Interviewer: The target is the archaeal nascent polypeptide-associated complex protein: MFPLSPRELRRQLRRLGISMNELSGVKSVVIDLGTEEIIITNPQVIVISGPGQQKIYQIVGTESKVPKEGVSEVKESITKVEFSEDDIKFVMEQGGVDRVTAIQALKEAGGDIAKALLIIEERKLGRS

The starting nanobody, numbered sequentially along the chain, is: EVQLVESGGGLVQAGGSLRLSCVASGIVIAGAILAWYRQPPGNERDWVATIAGKALMYADSVKGRFTVSRDNAKNTLYLQMNSLEPEDTATYYCWDVALDIWGQGTLVTVSS

Modelled complex:
């Protein structure tokens, strides 16, 4: 077989049933993650297929991540419960835990210090 | 940005072995169509090997001596080169066939 230029290699791959086709006219690609979407505008999209193989889509472009309409960023902001550095310190000291654990317990407790401490105590006792 | 970075080149005696690596970033190499090319000093780039799905293809001059493979966990394409000959001396490049993106190359020198 003669040396294959890049163009000739692509031709040989097609003869083997392996195709690489650019999908023209793509305005956007949306990847739906449930609570948010990844949006790629004016992407380059290449579809790769071959014998015994599922299609593969190669996507190149600049992504934007946006909250989905109907999945409230306000709800996610509300579930990002506000608590101060003083609240975190108090839970760390009273619960005997590090900062990461205190923040997690406060998030689970909706910002309620007493509830956060109870969650920490239940985990220390080995109860689920 | 898609980037391919070759490594593992160097000086080796005839009959020796060397494994080249091509680390990809900005693309997942599982399912990508990837090729190795080499450019001998003063010459054009010559095709070496291609991995495309289950298909493994080799130039006649390296068949039986070279093996292309990939490690999806490390996002890395490999070229295992055995029974090296002075004629294998070249700069080796990896190439993403679909995206038309080349690495910068890694030099392999095989001494007699």
């Amino acid at each position: 077989m003669f040396p294959l230029s890049p163009r000739e290699l692509r031709r040989q791959l097609r003869r083997l049933g392996i195709s690489m086709n650019e999908l023209s006219g793509v305005k956007s690609v949306v990847i739906d993650l449930g609570t948010e979407e990844i949006i790629i505008t004016n992407p380059q999209v290449i579809v790769i297929s071959g014998p015994g193989q599922q299609k593969i889509y190669q996507i190149v472009g600049t992504e934007s991540k946006v909250p989905k309409e109907g999945v409230s960023e306000v709800k996610e902001s509300i579930t990002k419960v506000e608590f101060s550095e003083d609240d975190i310190k108090f839970v760390m000291e009273q619960g005997g835990v590090d900062r990461v654990t205190a923040i997690q317990a406060l998030k689970e407790a909706g910002g309620d210090i007493a509830k956060a401490l109870l969650i920490i105590e239940e985990r220390k006792l080995g109860r689920s | 940005e898609v980037q391919l970075v070759e490594s593992g080149g160097g000086l080796v005696q005839a009959g020796g072995s060397l494994r080249l690596s091509c680390v990809a970033s900005g693309i997942v190499i599982a399912g990508a169509i990837l090729a190795w090319y080499r450019q001998p000093p003063g010459n054009e780039r010559d095709w070496v090997a291609t991995i495309a799905g289950k298909a493994l293809m080799y130039a006649d001059s390296v068949k039986g001596r070279f093996t292309v493979s990939r490690d999806n966990a490390k996002n890395t394409l490999y070229l295992q080169m055995n029974s090296l000959e002075p004629e294998d001396t070249a700069t080796y490049y990896c190439w993403d066939v679909a995206l038309d993106i080349w690495g910068q190359g890694t030099l392999v020198t095989v001494s007699s």

Designer: Every structure and binding outcome here comes from a prediction model, with nothing measured experimentally.

Interviewer: The first trial makes D96I/A98G in the binder's CDR3. What do those positions touch?

Designer: D96 grazes target Q58, and A98 rests against target M20 and I48. The variant ranks worse than the starting design, our reference, and has no reliable pose. Glycine removes a nonpolar contact and may loosen the loop, but either replacement could be responsible.

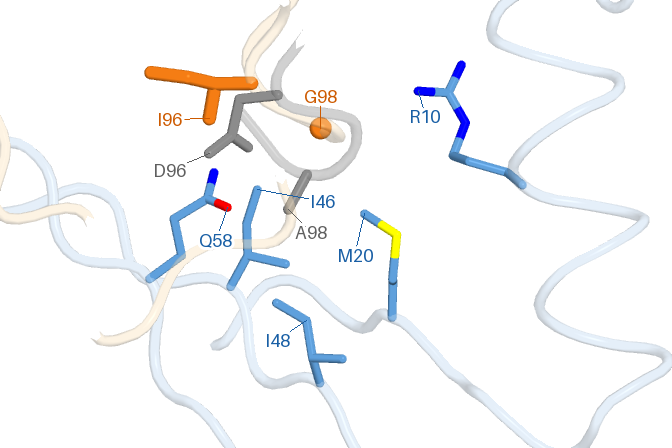
D96I/A98G near target R10, M20, I46, I48 and Q58, with old side chains gray, new ones orange and target residues blue. In every panel, a dashed line is a polar contact in that particular model; some don't hold up in repeat predictions, and the text doesn't count them.

Interviewer: What about V97F, in the same loop?

Designer: V97 lies against target R10 and M20, and its backbone hydrogen-bonds to R10. Predicted binding is about the same, so the reference stays. The ring keeps those contacts and adds target L13 and I48. The pose shifts, pairing CDR1 backbone with target I59 and G61, but binder I33 loses M20, and binder Y37 and W47 lose target L9. Gains and losses may cancel.

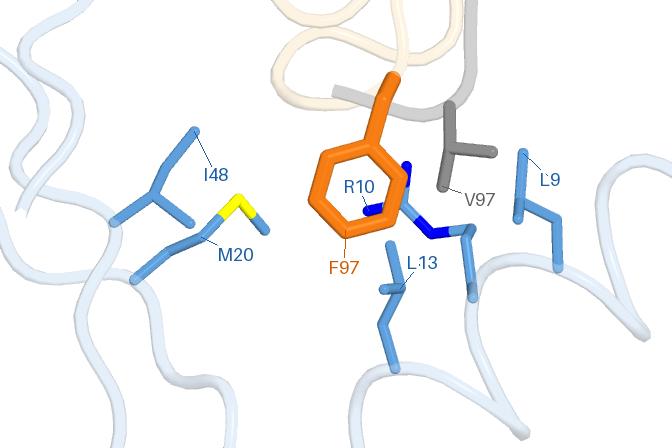
V97F with target L9, R10, L13, M20 and I48.

Interviewer: And G31S/A98G?

Designer: G31, in CDR1, lightly touches target I48 and I56, while A98 meets M20 and I48. Predicted affinity decreases sharply, and no dependable pose emerges. Serine may crowd a tight spot, though this pair cannot separate that from losing the alanine's methyl group.

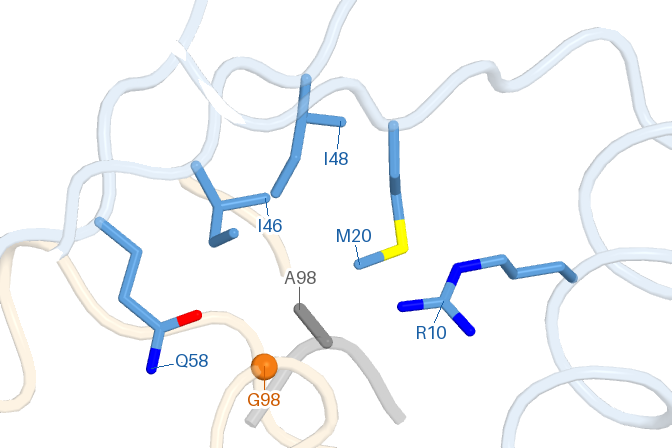
A98G with target R10, M20, I46, I48 and Q58.

Interviewer: D96S/D100Y replaces two CDR3 aspartates. Where do they sit?

Designer: D96 brushes target Q58, and D100 brushes target R10. Predicted binding is weaker, with the pose uncertain. Two negative charges disappear, one beside an arginine, but there are no reliable contacts to explain the result.

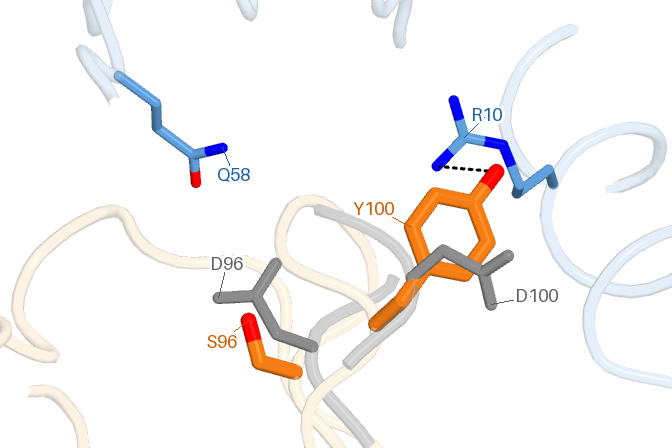
D96S/D100Y with target R10 and Q58.

Interviewer: How does I27V/D96Q fare?

Designer: Both I27, in CDR1, and D96 make faint contact with target Q58. This ranks worse, again without a trustworthy pose. Three different replacements of D96 now accompany losses, suggesting the aspartate matters, although none is tested alone.

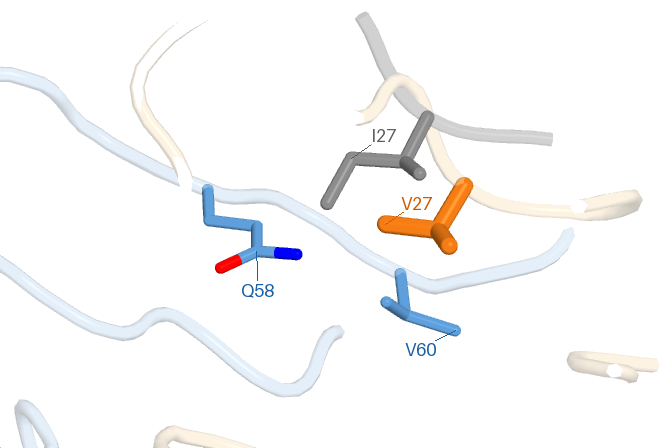
I27V with target Q58 and V60.

Interviewer: What happens with A35Y?

Designer: A35, at the end of CDR1, just reaches target L9. Predicted binding becomes much weaker, and the model cannot place the binder with confidence. There is probably no room for a ring where the binder's body meets that helix.

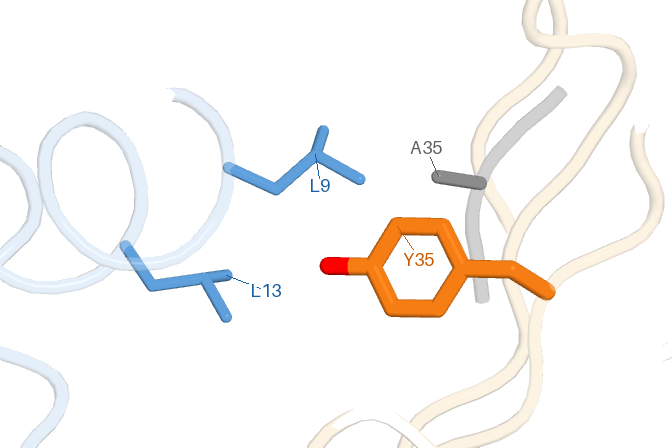
A35Y with target L9 and L13.

Interviewer: And A55L, in CDR2?

Designer: A55 has no consistent contact with the target. Predicted affinity increases greatly, and this becomes the reference. Leucine reaches target L13, L16 and I18, a nonpolar patch on the helix and the adjoining loop. Covering it plausibly helps, though such light contacts only partly explain so large a gain.

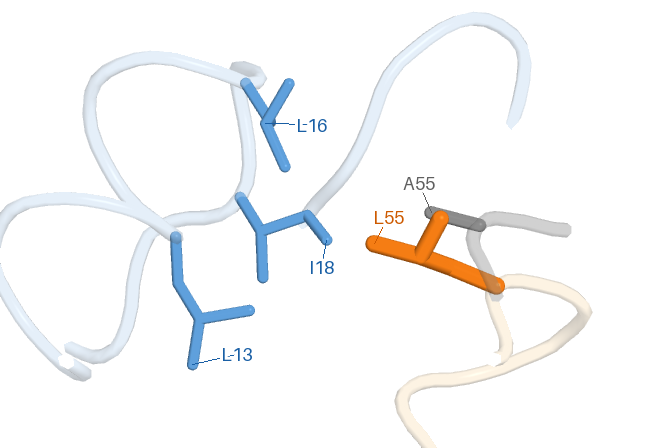
A55L with target L13, L16 and I18.

Interviewer: With L55 in place, what does V97Y do?

Designer: V97 still sits against target R10 and M20, with its backbone bond to R10. The variant ranks far worse. Tyrosine keeps these and adds target L13, but binder I33 and A98 lose M20, and binder V2 loses target V60. Both rings tried here seem to displace neighbors. Tyrosine lacks phenylalanine's compensating backbone bonds, and its hydroxyl may suit the greasy site poorly, though the references also differ.

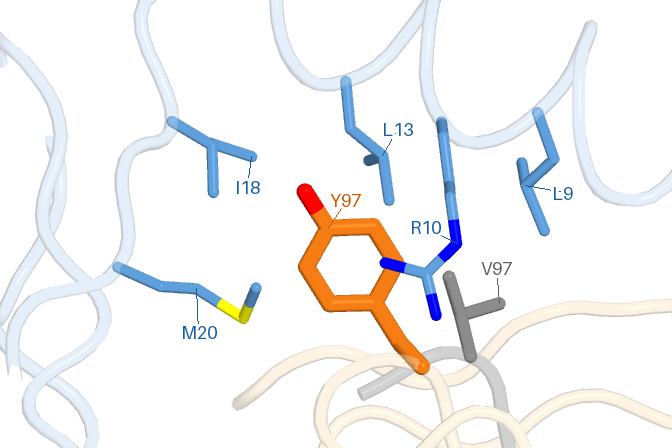
V97Y with target L9, R10, L13, I18 and M20.

Interviewer: T50S removes a single methyl group from CDR2. What is near it?

Designer: T50 skims target L9 and L13. Predicted binding is much weaker. Serine retains only the touch on L9. The methyl may fill a gap beside the leucines, or threonine's branching may steady the binder's own strand.

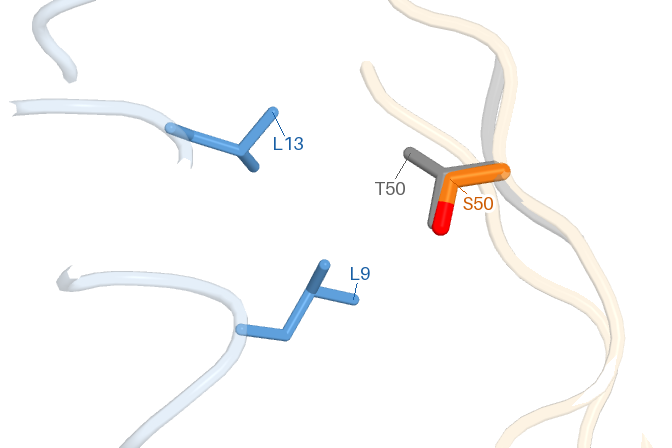
T50S with target L9 and L13.

Interviewer: What about I33W/M57W?

Designer: I33, in CDR1, nestles against target M20 and I48, and M57, in CDR2, grazes target L9, L13 and L16. Predicted affinity decreases steeply, leaving no credible pose. One or both tryptophans are probably too bulky.

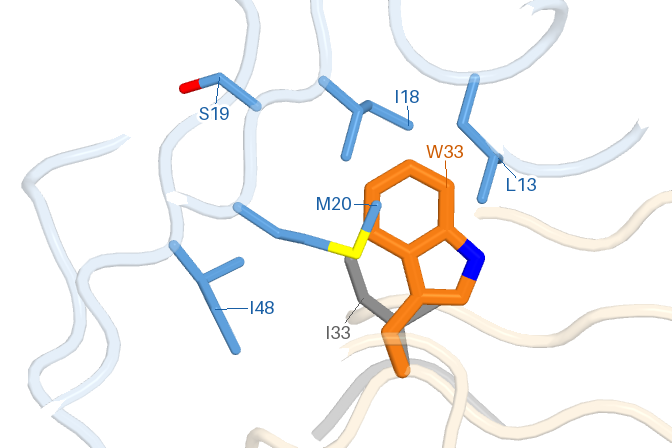
I33W laid onto the reference's pose, with target L13, I18, S19, M20 and I48.

Interviewer: And V28T/L55M?

Designer: V28, in CDR1, brushes target Q58, and L55 lightly meets target L13, L16 and I18. The pair ranks about the same, so the reference is unchanged. Threonine still brushes Q58, while methionine settles against L16 and I18. Position 55 seems to accept either long nonpolar side chain, unless the two replacements offset each other.

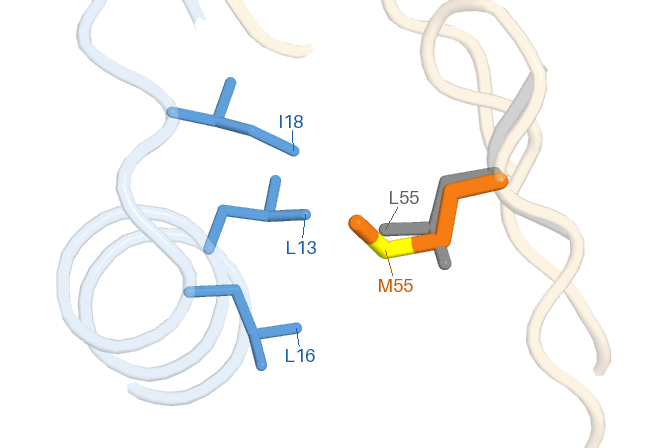
L55M with target L13, L16 and I18.

Interviewer: What does D100N do?

Designer: D100 is in marginal contact with target R10. Predicted affinity is essentially unchanged, and the reference keeps aspartate. Asparagine makes the same light contact without the charge, so a salt bridge seems unimportant here.

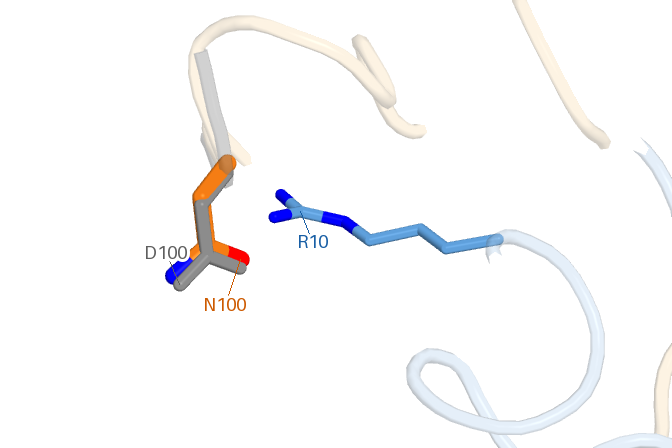
D100N with target R10.

Interviewer: How does G31S behave alone?

Designer: G31 lies just within reach of target I48 and I56. Serine ranks far worse, with no settled pose. This replacement alone could therefore account for the earlier G31S/A98G loss. The loop may need glycine's backbone freedom, or a polar side chain may fit badly beside the isoleucines.

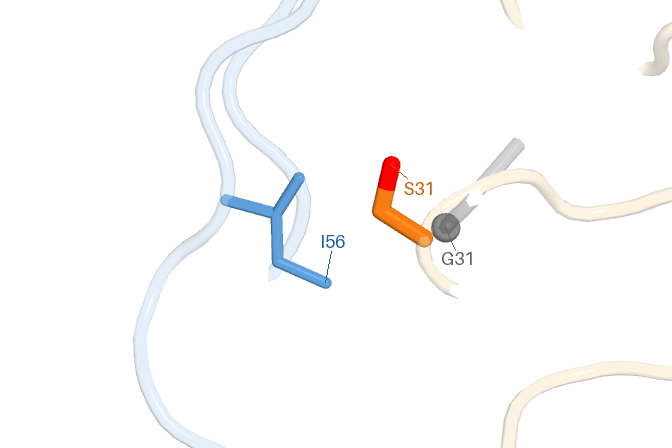
G31S with target I56.

Interviewer: And G26D/G31E, both in CDR1?

Designer: G26 has no lasting target contact, and G31 grazes those same isoleucines. Predicted binding is far weaker. D26 brushes target V60, E31 presses against target I56, and binder A98 gains target I46. Despite the added contacts, acids beside nonpolar residues probably pay for shedding water. That fits a preference for glycine at 31, though G26D may contribute.

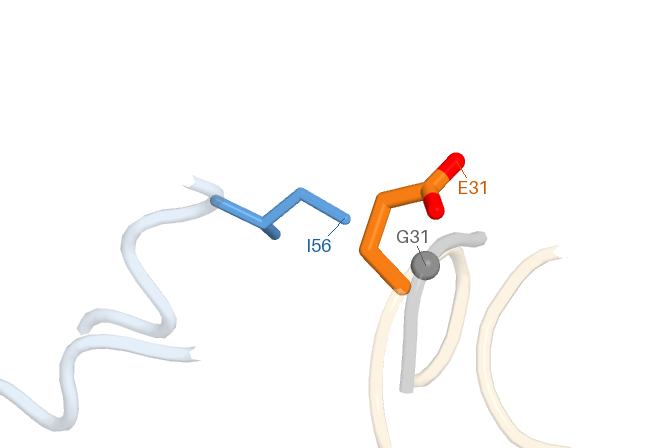
G31E with target I56.

Interviewer: What comes of I33F/G53S?

Designer: I33 contacts target M20 and I48, while G53, in CDR2, just touches target Q53. Predicted affinity decreases markedly. F33 adds target L13 and a backbone hydrogen bond to Q58, S53 meets target I56, and CDR1 backbone pairs with target I59 and G61. However, binder V2, A98 and L99 lose target V60, M20 and Q58, respectively. The ring may push the binder out of its seat, but serine's share is unknown.

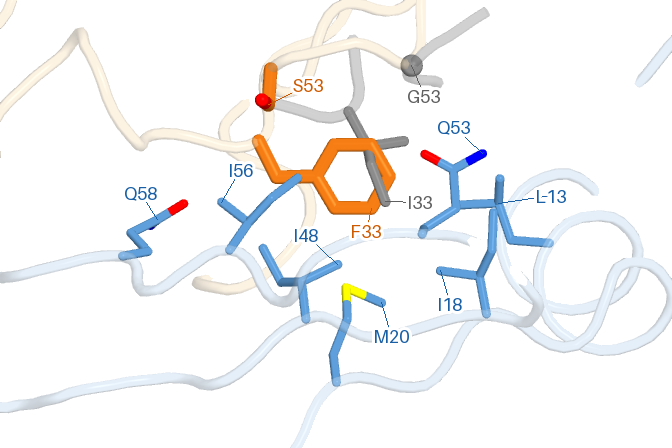
I33F/G53S with target L13, I18, M20, I48, Q53, I56 and Q58.

Interviewer: And I33V/G53I, at the same positions?

Designer: Again we start with I33 against target M20 and I48, and G53 close to target Q53. Predicted binding is stronger, making this the reference. Valine preserves both contacts, and I53 lies against target I48, S49, Q53 and I56. The added nonpolar coverage of the target's sheet is a plausible reason, though neither replacement is tested separately.

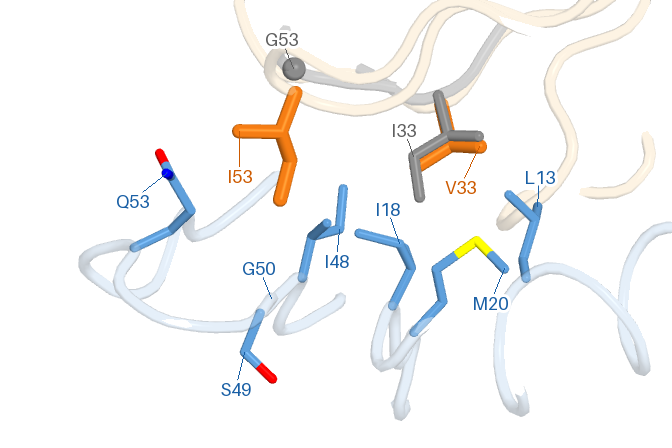
I33V/G53I with target L13, I18, M20, I48, S49, G50 and Q53.

Interviewer: What about M57L/A98F?

Designer: In this reference, M57 rests on target L16, and A98 on target M20 and I46. The variant ranks much worse. Leucine keeps L16, phenylalanine extends to target N21 and E22, and binder L55 gains target I18. Meanwhile binder Y37 loses its packing against target S5, binder I53 loses target Q53, and binder D96 loses a hydrogen bond to target Q58. The ring may wedge the surfaces apart, although M57L could share responsibility.

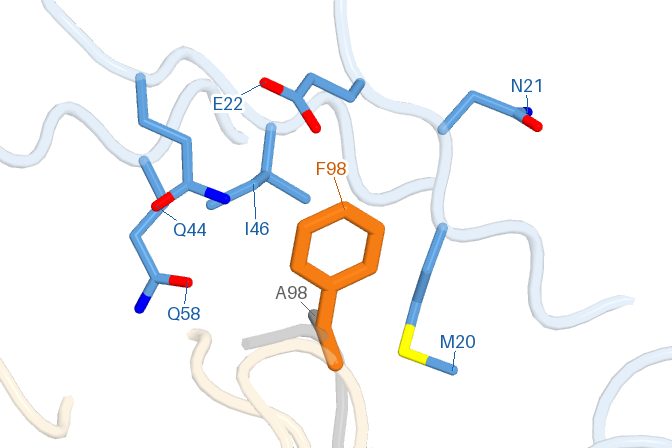
A98F with target M20, N21, E22, Q44, I46 and Q58.

Interviewer: Which design ranks best overall?

Designer: The one carrying I33V/G53I/A55L. It ranks far better than the start, and its predicted interface is moderately confident.

Its sequence is: EVQLVESGGGLVQAGGSLRLSCVASGIVIAGAVLAWYRQPPGNERDWVATIAIKLLMYADSVKGRFTVSRDNAKNTLYLQMNSLEPEDTATYYCWDVALDIWGQGTLVTVSS

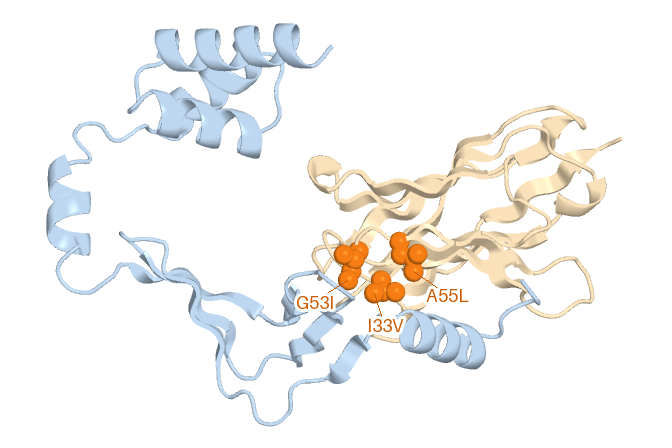
The whole final complex, with the target pale blue, the binder pale orange and side chains that differ from the start as orange spheres.

Interviewer: What does this target want from a binder?

Designer: The predictions favor close nonpolar coverage of its helix and sheet. Binder aromatics Y37, W47, W95 and W102 together cover target L4, P6, L9 and R10, with Y37 hydrogen-bonding to the backbone of target L4 and S5. Binder V97 packs against target R10 and M20, with a backbone bond to R10, and M57 covers target L16. On the sheet side, compact V33 and A98, along with L99 and V2, meet target M20, I46, I48 and V60, while D96 hydrogen-bonds to target Q58.

The predictions also favor longer nonpolar side chains in CDR2: leucine or perhaps methionine at 55, facing target L16 and I18, and isoleucine at 53, facing target I48 and I56, alongside valine at 33. They favor keeping G31, A35, T50 and probably D96, while the charge at 100 seems dispensable. They disfavor tyrosine at 35 or 97 and, on evidence from paired replacements, rings at 33 or 98 and glycine at 98. Extra contacts appear to help most when they leave the existing ones in place.